# Tuning a minibinder against an Acidovorax monooxygenase

The target is an antibiotic biosynthesis monooxygenase from Acidovorax sp.: MPANHAKTHRATARFRIDKFAAPTPAVDEFVAQMKHLQTTLQAQPGCTHAAVLTDLGGPGRFNVLTWVEWQDQASVDAAAAVMQKQFASSGFDPKAFMQRLGVDGDLGVYAAV

The starting design is an 81-residue minibinder: MPEEALKEFVNKAKPENLEDLEELMKQFKELAEEGRKKIKDPKEREAYEELVAKQKRFLRNDFIMQGLYKPGDEEFLRENQ

Predicted starting complex, target first:
């Protein structure tokens, strides 16, 4: 990490990093939905970065990655509450969506060391 | 069909906290075992076990995606990957 990041209390930063194995026919729809969800997250207090990434054709089984950085755990928790409300109001069910598309995932939240 | 029963169970599951998820995982395991008893062919058994593992991951991952995960929950969630 560059030395100029030491002033931002990186020990409190949180990184939500999800890896997905999306079947080829499902990739475009899945990526579009993930970008849509990140629009809400990027607007939340404490979000410092967000990206949807694709692999470059390597041999790993995950071909889509979503990356969201947060200032602290409180920001993560507040954003989760906003997202839960948005899912309820829109009727979007991530479980059903991923099941329909055949997308498998490995989801996690990380802290810097 | 045992496969469809697992998919429907997971699709309808709506845990609101870790305790709900724990109960749903217990019910999922019971349902998976009942379906397992109906499958004798080794090729079909192997495919069934892959589906069971994937459906279990859907249930776990939805909990995390919904933002219901809290610090301290990681042992249970890791065990159910």
């Amino acid at each position: 990490m560059p030395a100029n990041h030491a002033k931002t209390h990186r020990a409190t930063a949180r990184f939500r990093i999800d890896k997905f194995a999306a079947p080829t026919p499902a990739v475009d729809e899945f990526v579009a939905q993930m970008k849509h969800l990140q629009t809400t997250l990027q607007a939340q207090p404490g979000c410092t970065h967000a990206a949807v990434l694709t692999d470059l054709g390597g041999p790993g089984r995950f071909n889509v990655l979503t990356w969201v950085e947060w200032q602290d755990q409180a920001s993560v928790d507040a954003a989760a509450a906003v997202m839960q409300k948005q899912f309820a109001s829109s009727g979007f069910d991530p479980k059903a969506f991923m099941q329909r598309l055949g997308v498998d995932g490995d989801l996690g939240v990380y802290a810097a060391v | 069909m045992p496969e469809e029963a697992l998919k429907e169970f997971v699709n309808k599951a709506k845990p609101e906290n870790l305790e709900d998820l724990e109960e749903l995982m217990k019910q999922f395991k019971e349902l998976a075992e009942e379906g397992r008893k109906k499958i004798k062919d080794p090729k079909e058994r192997e495919a069934y076990e892959e589906l069971v593992a994937k459906q279990k991951r859907f249930l776990r991952n939805d909990f995390i995606m919904q933002g219901l995960y809290k610090p301290g929950d990681e042992e249970f969630l890791r065990e159910n990957q």

The site combines a helical stretch of the target (P94, K95, M98, Q99) with an adjoining strand (D104, G105, L107, V109), flanked by R16, F20, Q84 and F87. The binder lays its third helix across this surface, while its first helix and the following loop reach target K95 and Q99.

All structures and outcomes here come from prediction, and none from experiment. Each design mutates the baseline, meaning the best design so far.

## 1. I64L and Q66R

Before I64L and Q66R go on the order sheet, do they hurt binding?

Result: No, they are predicted to help, and both enter the baseline.

Binder L64 keeps isoleucine's packing against target L107 and its backbone hydrogen bond to R16. Binder Q66 touches target Q84 and F87; arginine stays against F87, reaches P94 and forms a salt bridge with D93, despite the positive K95 nearby. That charge pairing plausibly explains the gain, though neither mutation is tested alone.

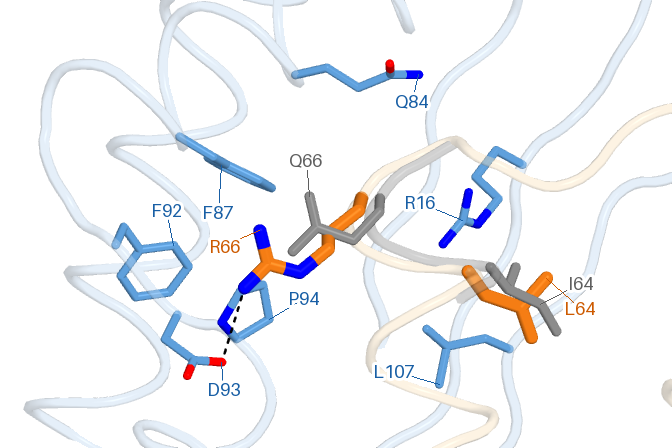
Q66R and I64L, old side chains in gray and new in orange, with target residues including R16, F87, D93 and L107 in blue. These views use one predicted model apiece and draw its polar contacts as dashes; a bond that most other predictions lack is treated as absent in the text.

## 2. L68I and P71K

What do L68I and P71K mean for target engagement?

Result: Predicted engagement is far weaker, so the baseline stays.

In the baseline, binder L68 grazes target Q84 and binder P71 rests against target Q73. The variant cannot be placed reliably, leaving no new contacts to inspect. Losing a rigid proline or adding a β-branched residue may distort this loop.

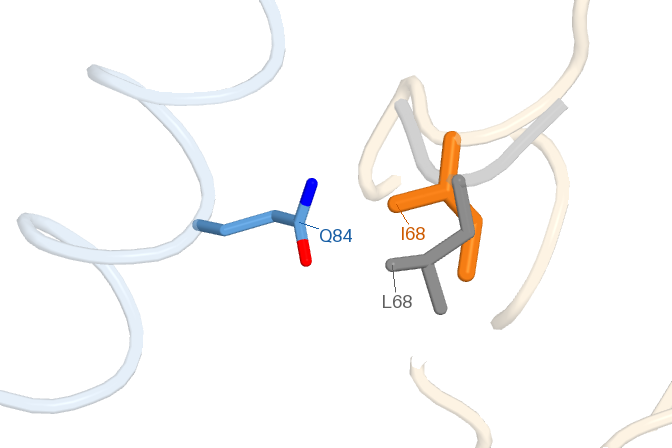
Binder L68I beside target Q84.

## 3. V10E and P71Y

In which direction do V10E and P71Y shift affinity?

Result: Sharply downward, by prediction. Neither is kept.

Again, no dependable complex emerges. Binder V10 lightly touches target K95, so glutamate might look like a natural partner, but a charge could disturb the packing of helix 1. Losing binder P71, which contacts target Q73, is another suspect shared with design 2.

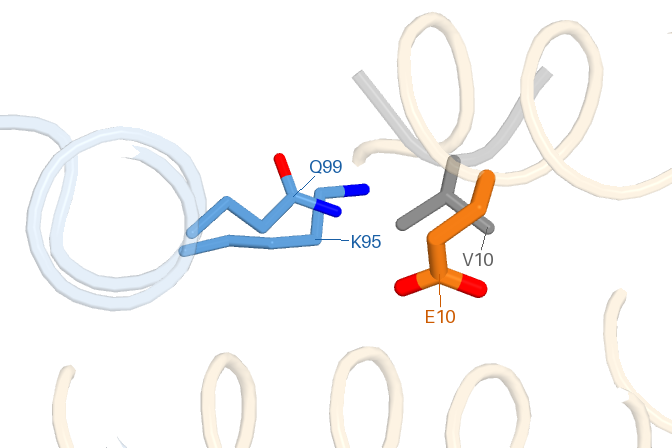
Binder V10E near target K95 and Q99.

## 4. E46K

Should we expect E46K to leave binding intact, or change it?

Result: Predicted binding stays about the same, and the baseline keeps E46.

Neither side chain at this helix 3 position makes lasting contact with the target, which probably explains why reversing the charge matters so little.

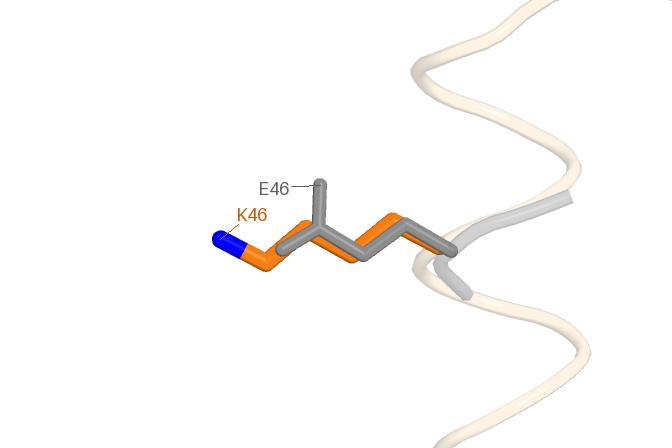
Binder E46K, with no target residue close enough to draw.

## 5. M1S and V52A

Would M1S and V52A cost us any binding?

Result: No, modelled binding improves, and both carry forward.

Neither the binder's N-terminus nor position 52 in helix 3 holds a target contact, before or after. Elsewhere, binder K54 now packs against target D104, while binder R57 comes near the like-charged target R61. The helix may settle differently, but the contacts give no clear explanation.

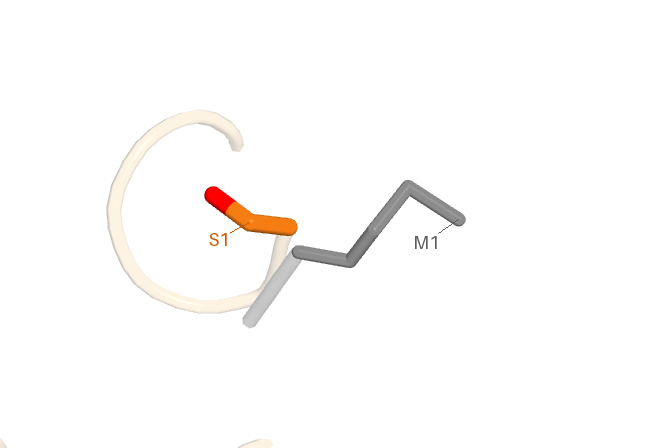
Binder M1S, with no target residue within drawing range.

## 6. A13K and Y69W

How does target engagement respond to A13K and Y69W?

Result: It is predicted to weaken, so both are dropped.

Both binder loop positions keep their contacts: 13 its backbone hydrogen bond to target K95, and 69 its packing against target V109. Binder V10 gains a backbone bond to K95, but binder K54, Q55 and R66 lose contact with target D104, Q99 and F87, respectively. The added bulk may nudge helix 3 out of place.

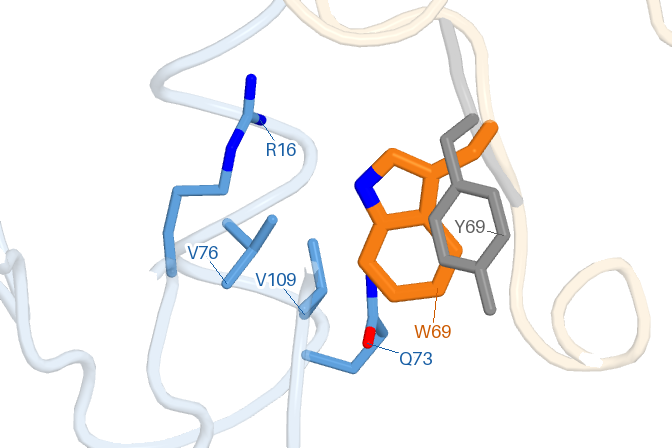
Binder Y69W among target R16, Q73, V76 and V109.

## 7. V10L and F58Y

Which way does affinity move with V10L and F58Y?

Result: Neither way; computed affinity is about unchanged, and the baseline stands.

Like the residues they replace, binder L10 lies against target K95 and binder Y58 against target M98 and Q99. Binder K54 loses its packing on target D104, and binder R57 leaves the vicinity of target R61. These conservative swaps seem to preserve the fit.

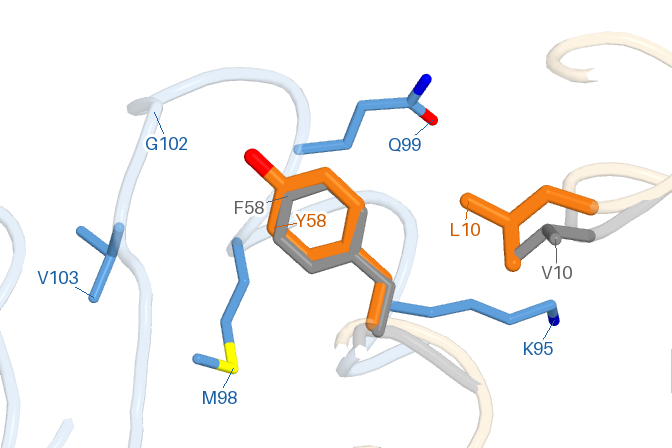
Binder F58Y and V10L with target K95, M98 and Q99.

## 8. K7G and K70H

Do K7G and K70H preserve binding, or alter it?

Result: They alter predicted binding for the worse and are left behind.

Binder position 7 brushes target Q99 either way, and H70 gains only a faint contact with target D77. The packing of binder K54 on target D104 disappears, but design 7 tolerates that. Glycine favors helices poorly, so a less stable helix 1 is a possible cause.

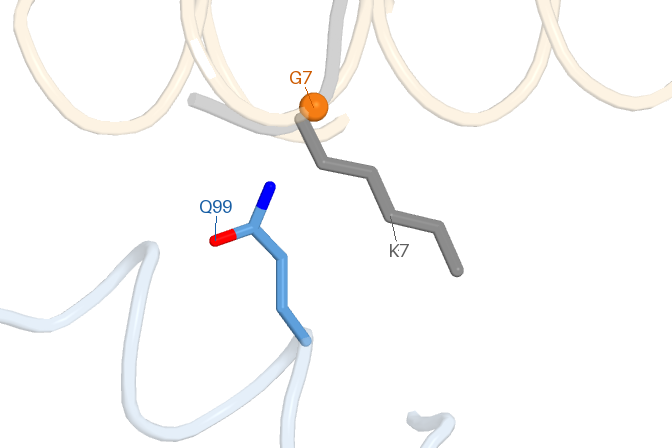
Binder K7G beside target Q99.

## 9. A13L and F58W

Before ordering A13L and F58W, should we expect binding to suffer?

Result: Yes, predicted binding suffers badly. The baseline is unchanged.

Binder A13 bonds through the backbone to target K95, and F58 covers target M98 and Q99; the variant has no trustworthy placement. Since tyrosine is tolerated at 58, tryptophan may exceed the available room, though leucine could also disrupt the loop.

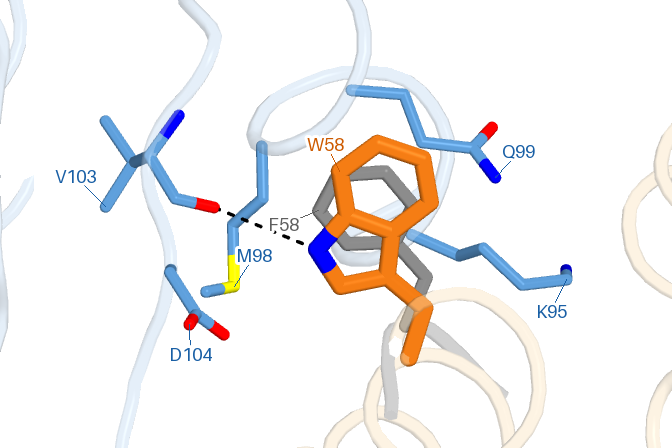
Binder F58W near target K95, M98, Q99 and D104.

## 10. D62L and L64T

What is the consequence of D62L and L64T for engagement?

Result: Much weaker engagement is expected, and neither is retained.

Binder D62 sits against target P94 and K95 and hydrogen-bonds to the K95 backbone, which a leucine side chain cannot do. Threonine at 64 offers target L107 less nonpolar surface. Either could matter, but the new complex is too uncertain to tell.

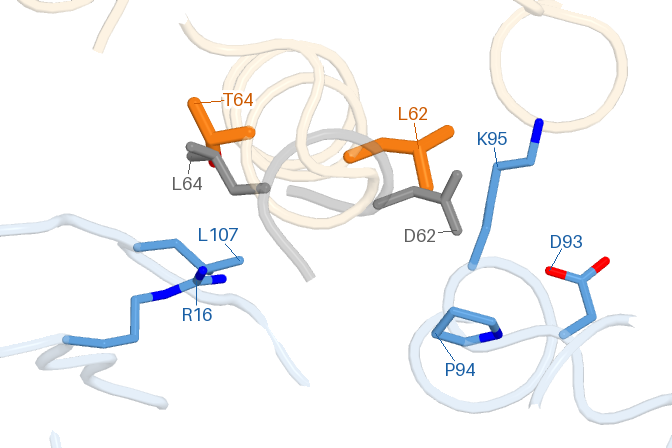
Binder D62L and L64T with target R16, P94, K95 and L107.

## 11. L64R and L68A

Where do L64R and L68A take affinity?

Result: Far downward in the prediction, so both leucines stay.

Binder R64 retains the contacts with target R16 and L107, even adding a hydrogen bond to the L107 backbone, and A68 still skims target Q84. However, binder R66 loses its backbone bond to Q84, and K54 its packing on target D104. Placing arginine near target R16 may be unfavorable, or the leucines may support the binder's own fold.

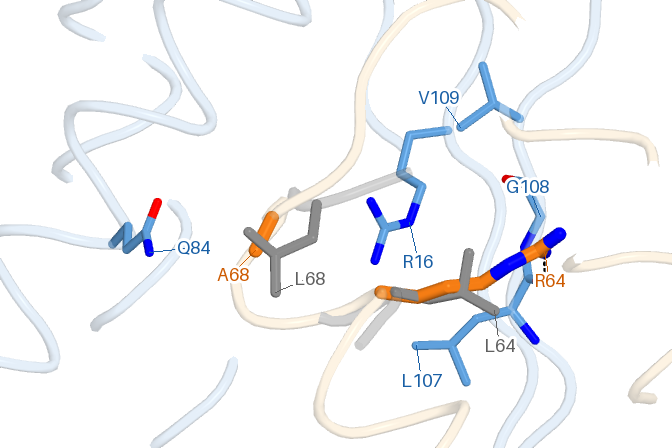
Binder L64R and L68A near target R16, Q84, L107 and V109.

## 12. P15F

Should P15F leave binding as it is, or change it?

Result: It changes predicted binding for the better and joins the baseline.

Neither residue at this loop position steadily touches the target, yet binder M65 regains packing against target F20, lost in design 1. The benefit appears indirect, perhaps through a change in how the binder's helices sit together.

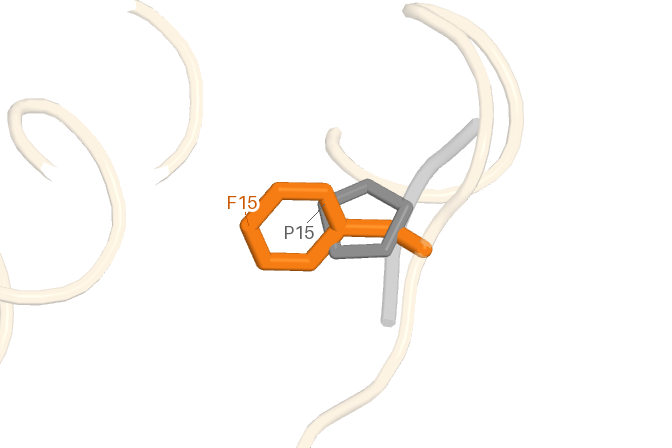
Binder P15F, with no target residue near enough to show.

## 13. R60E and D62S

Do R60E and D62S harm binding?

Result: Yes, modelled binding is far worse. Both are discarded.

Binder position 60 loses its slight contact with target L107. S62 still touches target K95 but gives up aspartate's bond to that backbone and its packing on P94. Binder R66 also loses its salt bridge to target D93. New hydrogen bonds from binder V10, N11 and R66 apparently do not compensate.

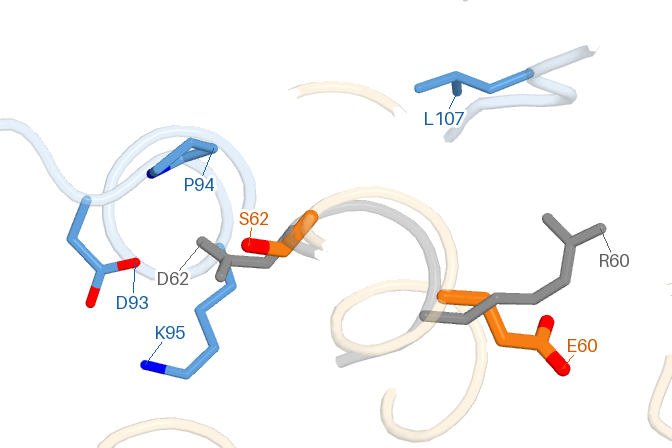
Binder D62S and R60E with target D93, P94, K95 and L107.

## 14. N61H and D62S

What happens to engagement with N61H and D62S?

Result: Little change is predicted, and the baseline holds.

The losses at binder positions 62 and 66 recur. H61 keeps asparagine's contacts with target G105 and L107, adding packing on M98 and a hydrogen bond to D104. Histidine may offset a cost of D62S, or R60E may be the main problem in design 13.

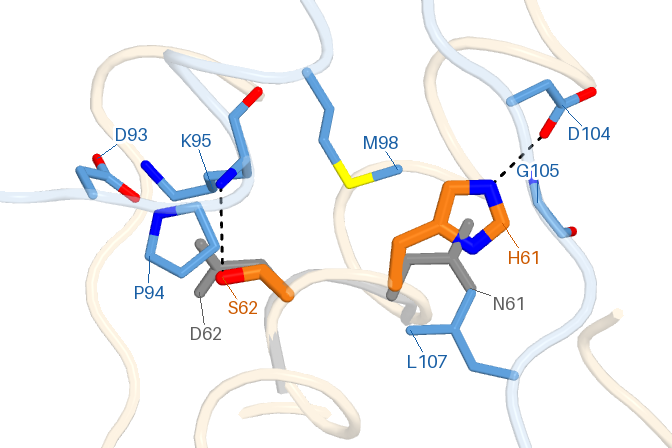
Binder N61H and D62S among target K95, M98, D104, G105 and L107.

## 15. R57F and L59K

How do R57F and L59K shift affinity?

Result: Expected affinity drops steeply, so neither carries forward.

The variant finds no convincing binding mode. Phenylalanine cannot reproduce binder R57's salt bridge with target D104, and lysine at 59 puts a positive charge where leucine just reaches target K95. Both plausibly spoil the charge match.

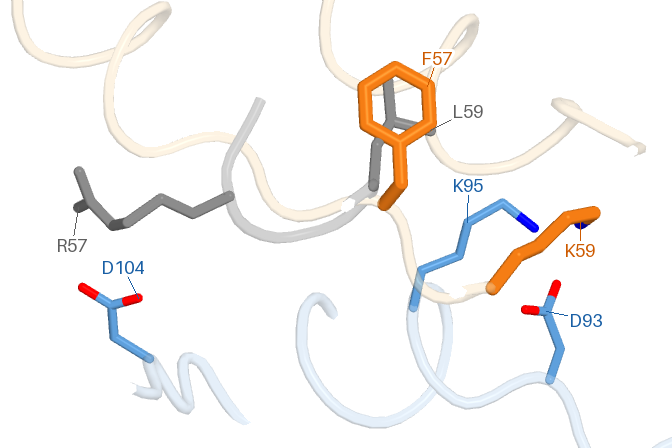
Binder R57F and L59K laid onto the baseline pose, near target D93, K95 and D104.

## 16. E3L and K54M

Will binding stay intact with E3L and K54M, or change?

Result: It is predicted to improve, and both enter the baseline.

Binder position 3 has no persistent target contact in either form. M54 packs against target G102 and D104, which lysine only grazes in the baseline. Binder K7 also gains a backbone bond to target Q99, and L59 settles against target K95. Methionine's flexible, uncharged chain may fit more snugly, although E3L could contribute.

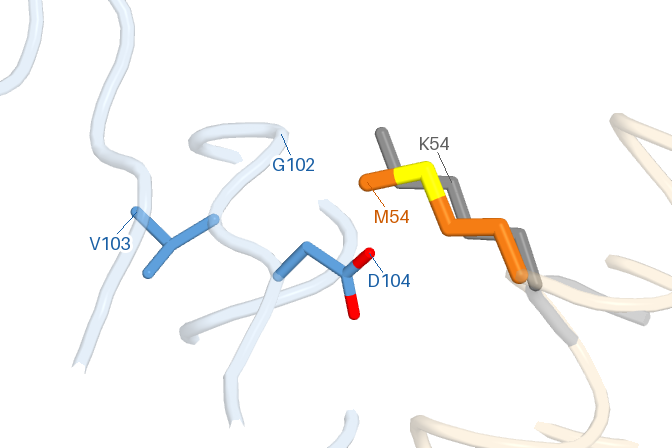
Binder K54M beside target G102, V103 and D104.

## 17. F15R and R66H

Before F15R and R66H are ordered, is there a cost to binding?

Result: Yes, a large predicted cost. Neither is adopted.

The variant's placement is unreliable. Histidine is shorter than binder R66 and mostly neutral, so it probably cannot maintain the salt bridge to target D93. F15R removes a beneficial phenylalanine, which now lightly touches target K95, and brings a like charge near that lysine.

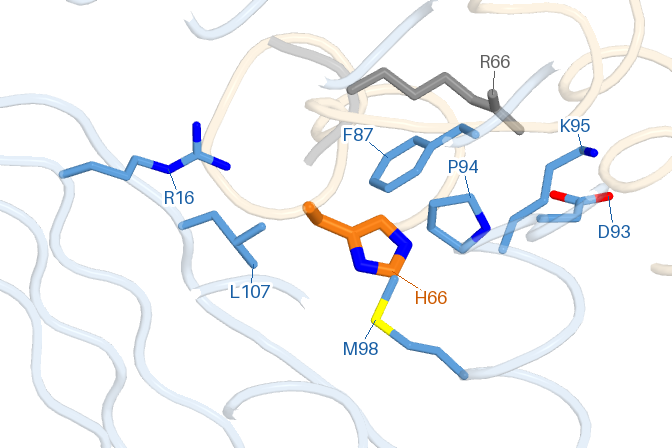
Binder R66H laid onto the baseline pose, near target F87, D93, P94 and K95.

## What this target wants from a binder

The best design overall is: SPLEALKEFVNKAKFENLEDLEELMKQFKELAEEGRKKIKDPKEREAYEELAAMQKRFLRNDFLMRGLYKPGDEEFLRENQ

It carries M1S, E3L, P15F, V52A, K54M, I64L and Q66R. Its interface is confidently modelled, and it is predicted to bind far better than the start.

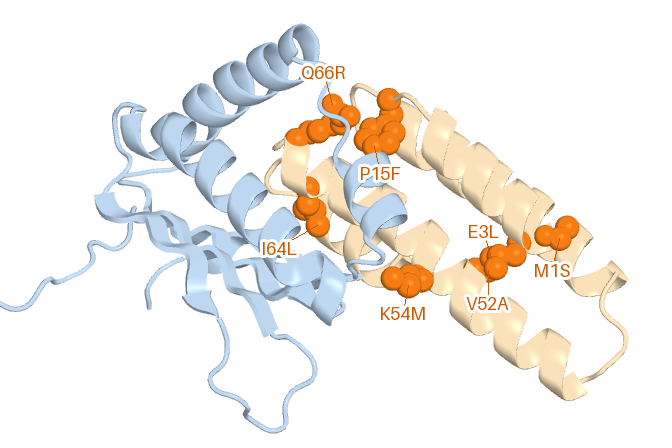
The final complex, with the target pale blue, the binder pale orange and side chains that differ from the start as orange spheres.

The predictions favor a largely nonpolar face on binder helix 3: methionine at 54 against target G102 and D104, phenylalanine or tyrosine at 58 over M98 and Q99, leucine at 64 on L107, and methionine at 65 among F20, M34, P94, M98 and L107.

Around that face, they favor binder arginines at 57 and 66, paired with target D104 and D93. Polar side chains at binder 61 and 62 bond to the target backbone at G105 and K95, with asparagine and aspartate performing about as well as the histidine and serine pair. Phenylalanine at binder 15 helps, apparently indirectly.

They disfavor designs that remove those arginines, replace binder P71, put glycine at 7, enlarge A13, place tryptophan at 58 or 69, or bring charged or polar residues into positions 10, 59 or 64. Leucine at 62 and glutamate at 60 also look risky. Each warning comes from paired mutations, so individual blame remains an inference.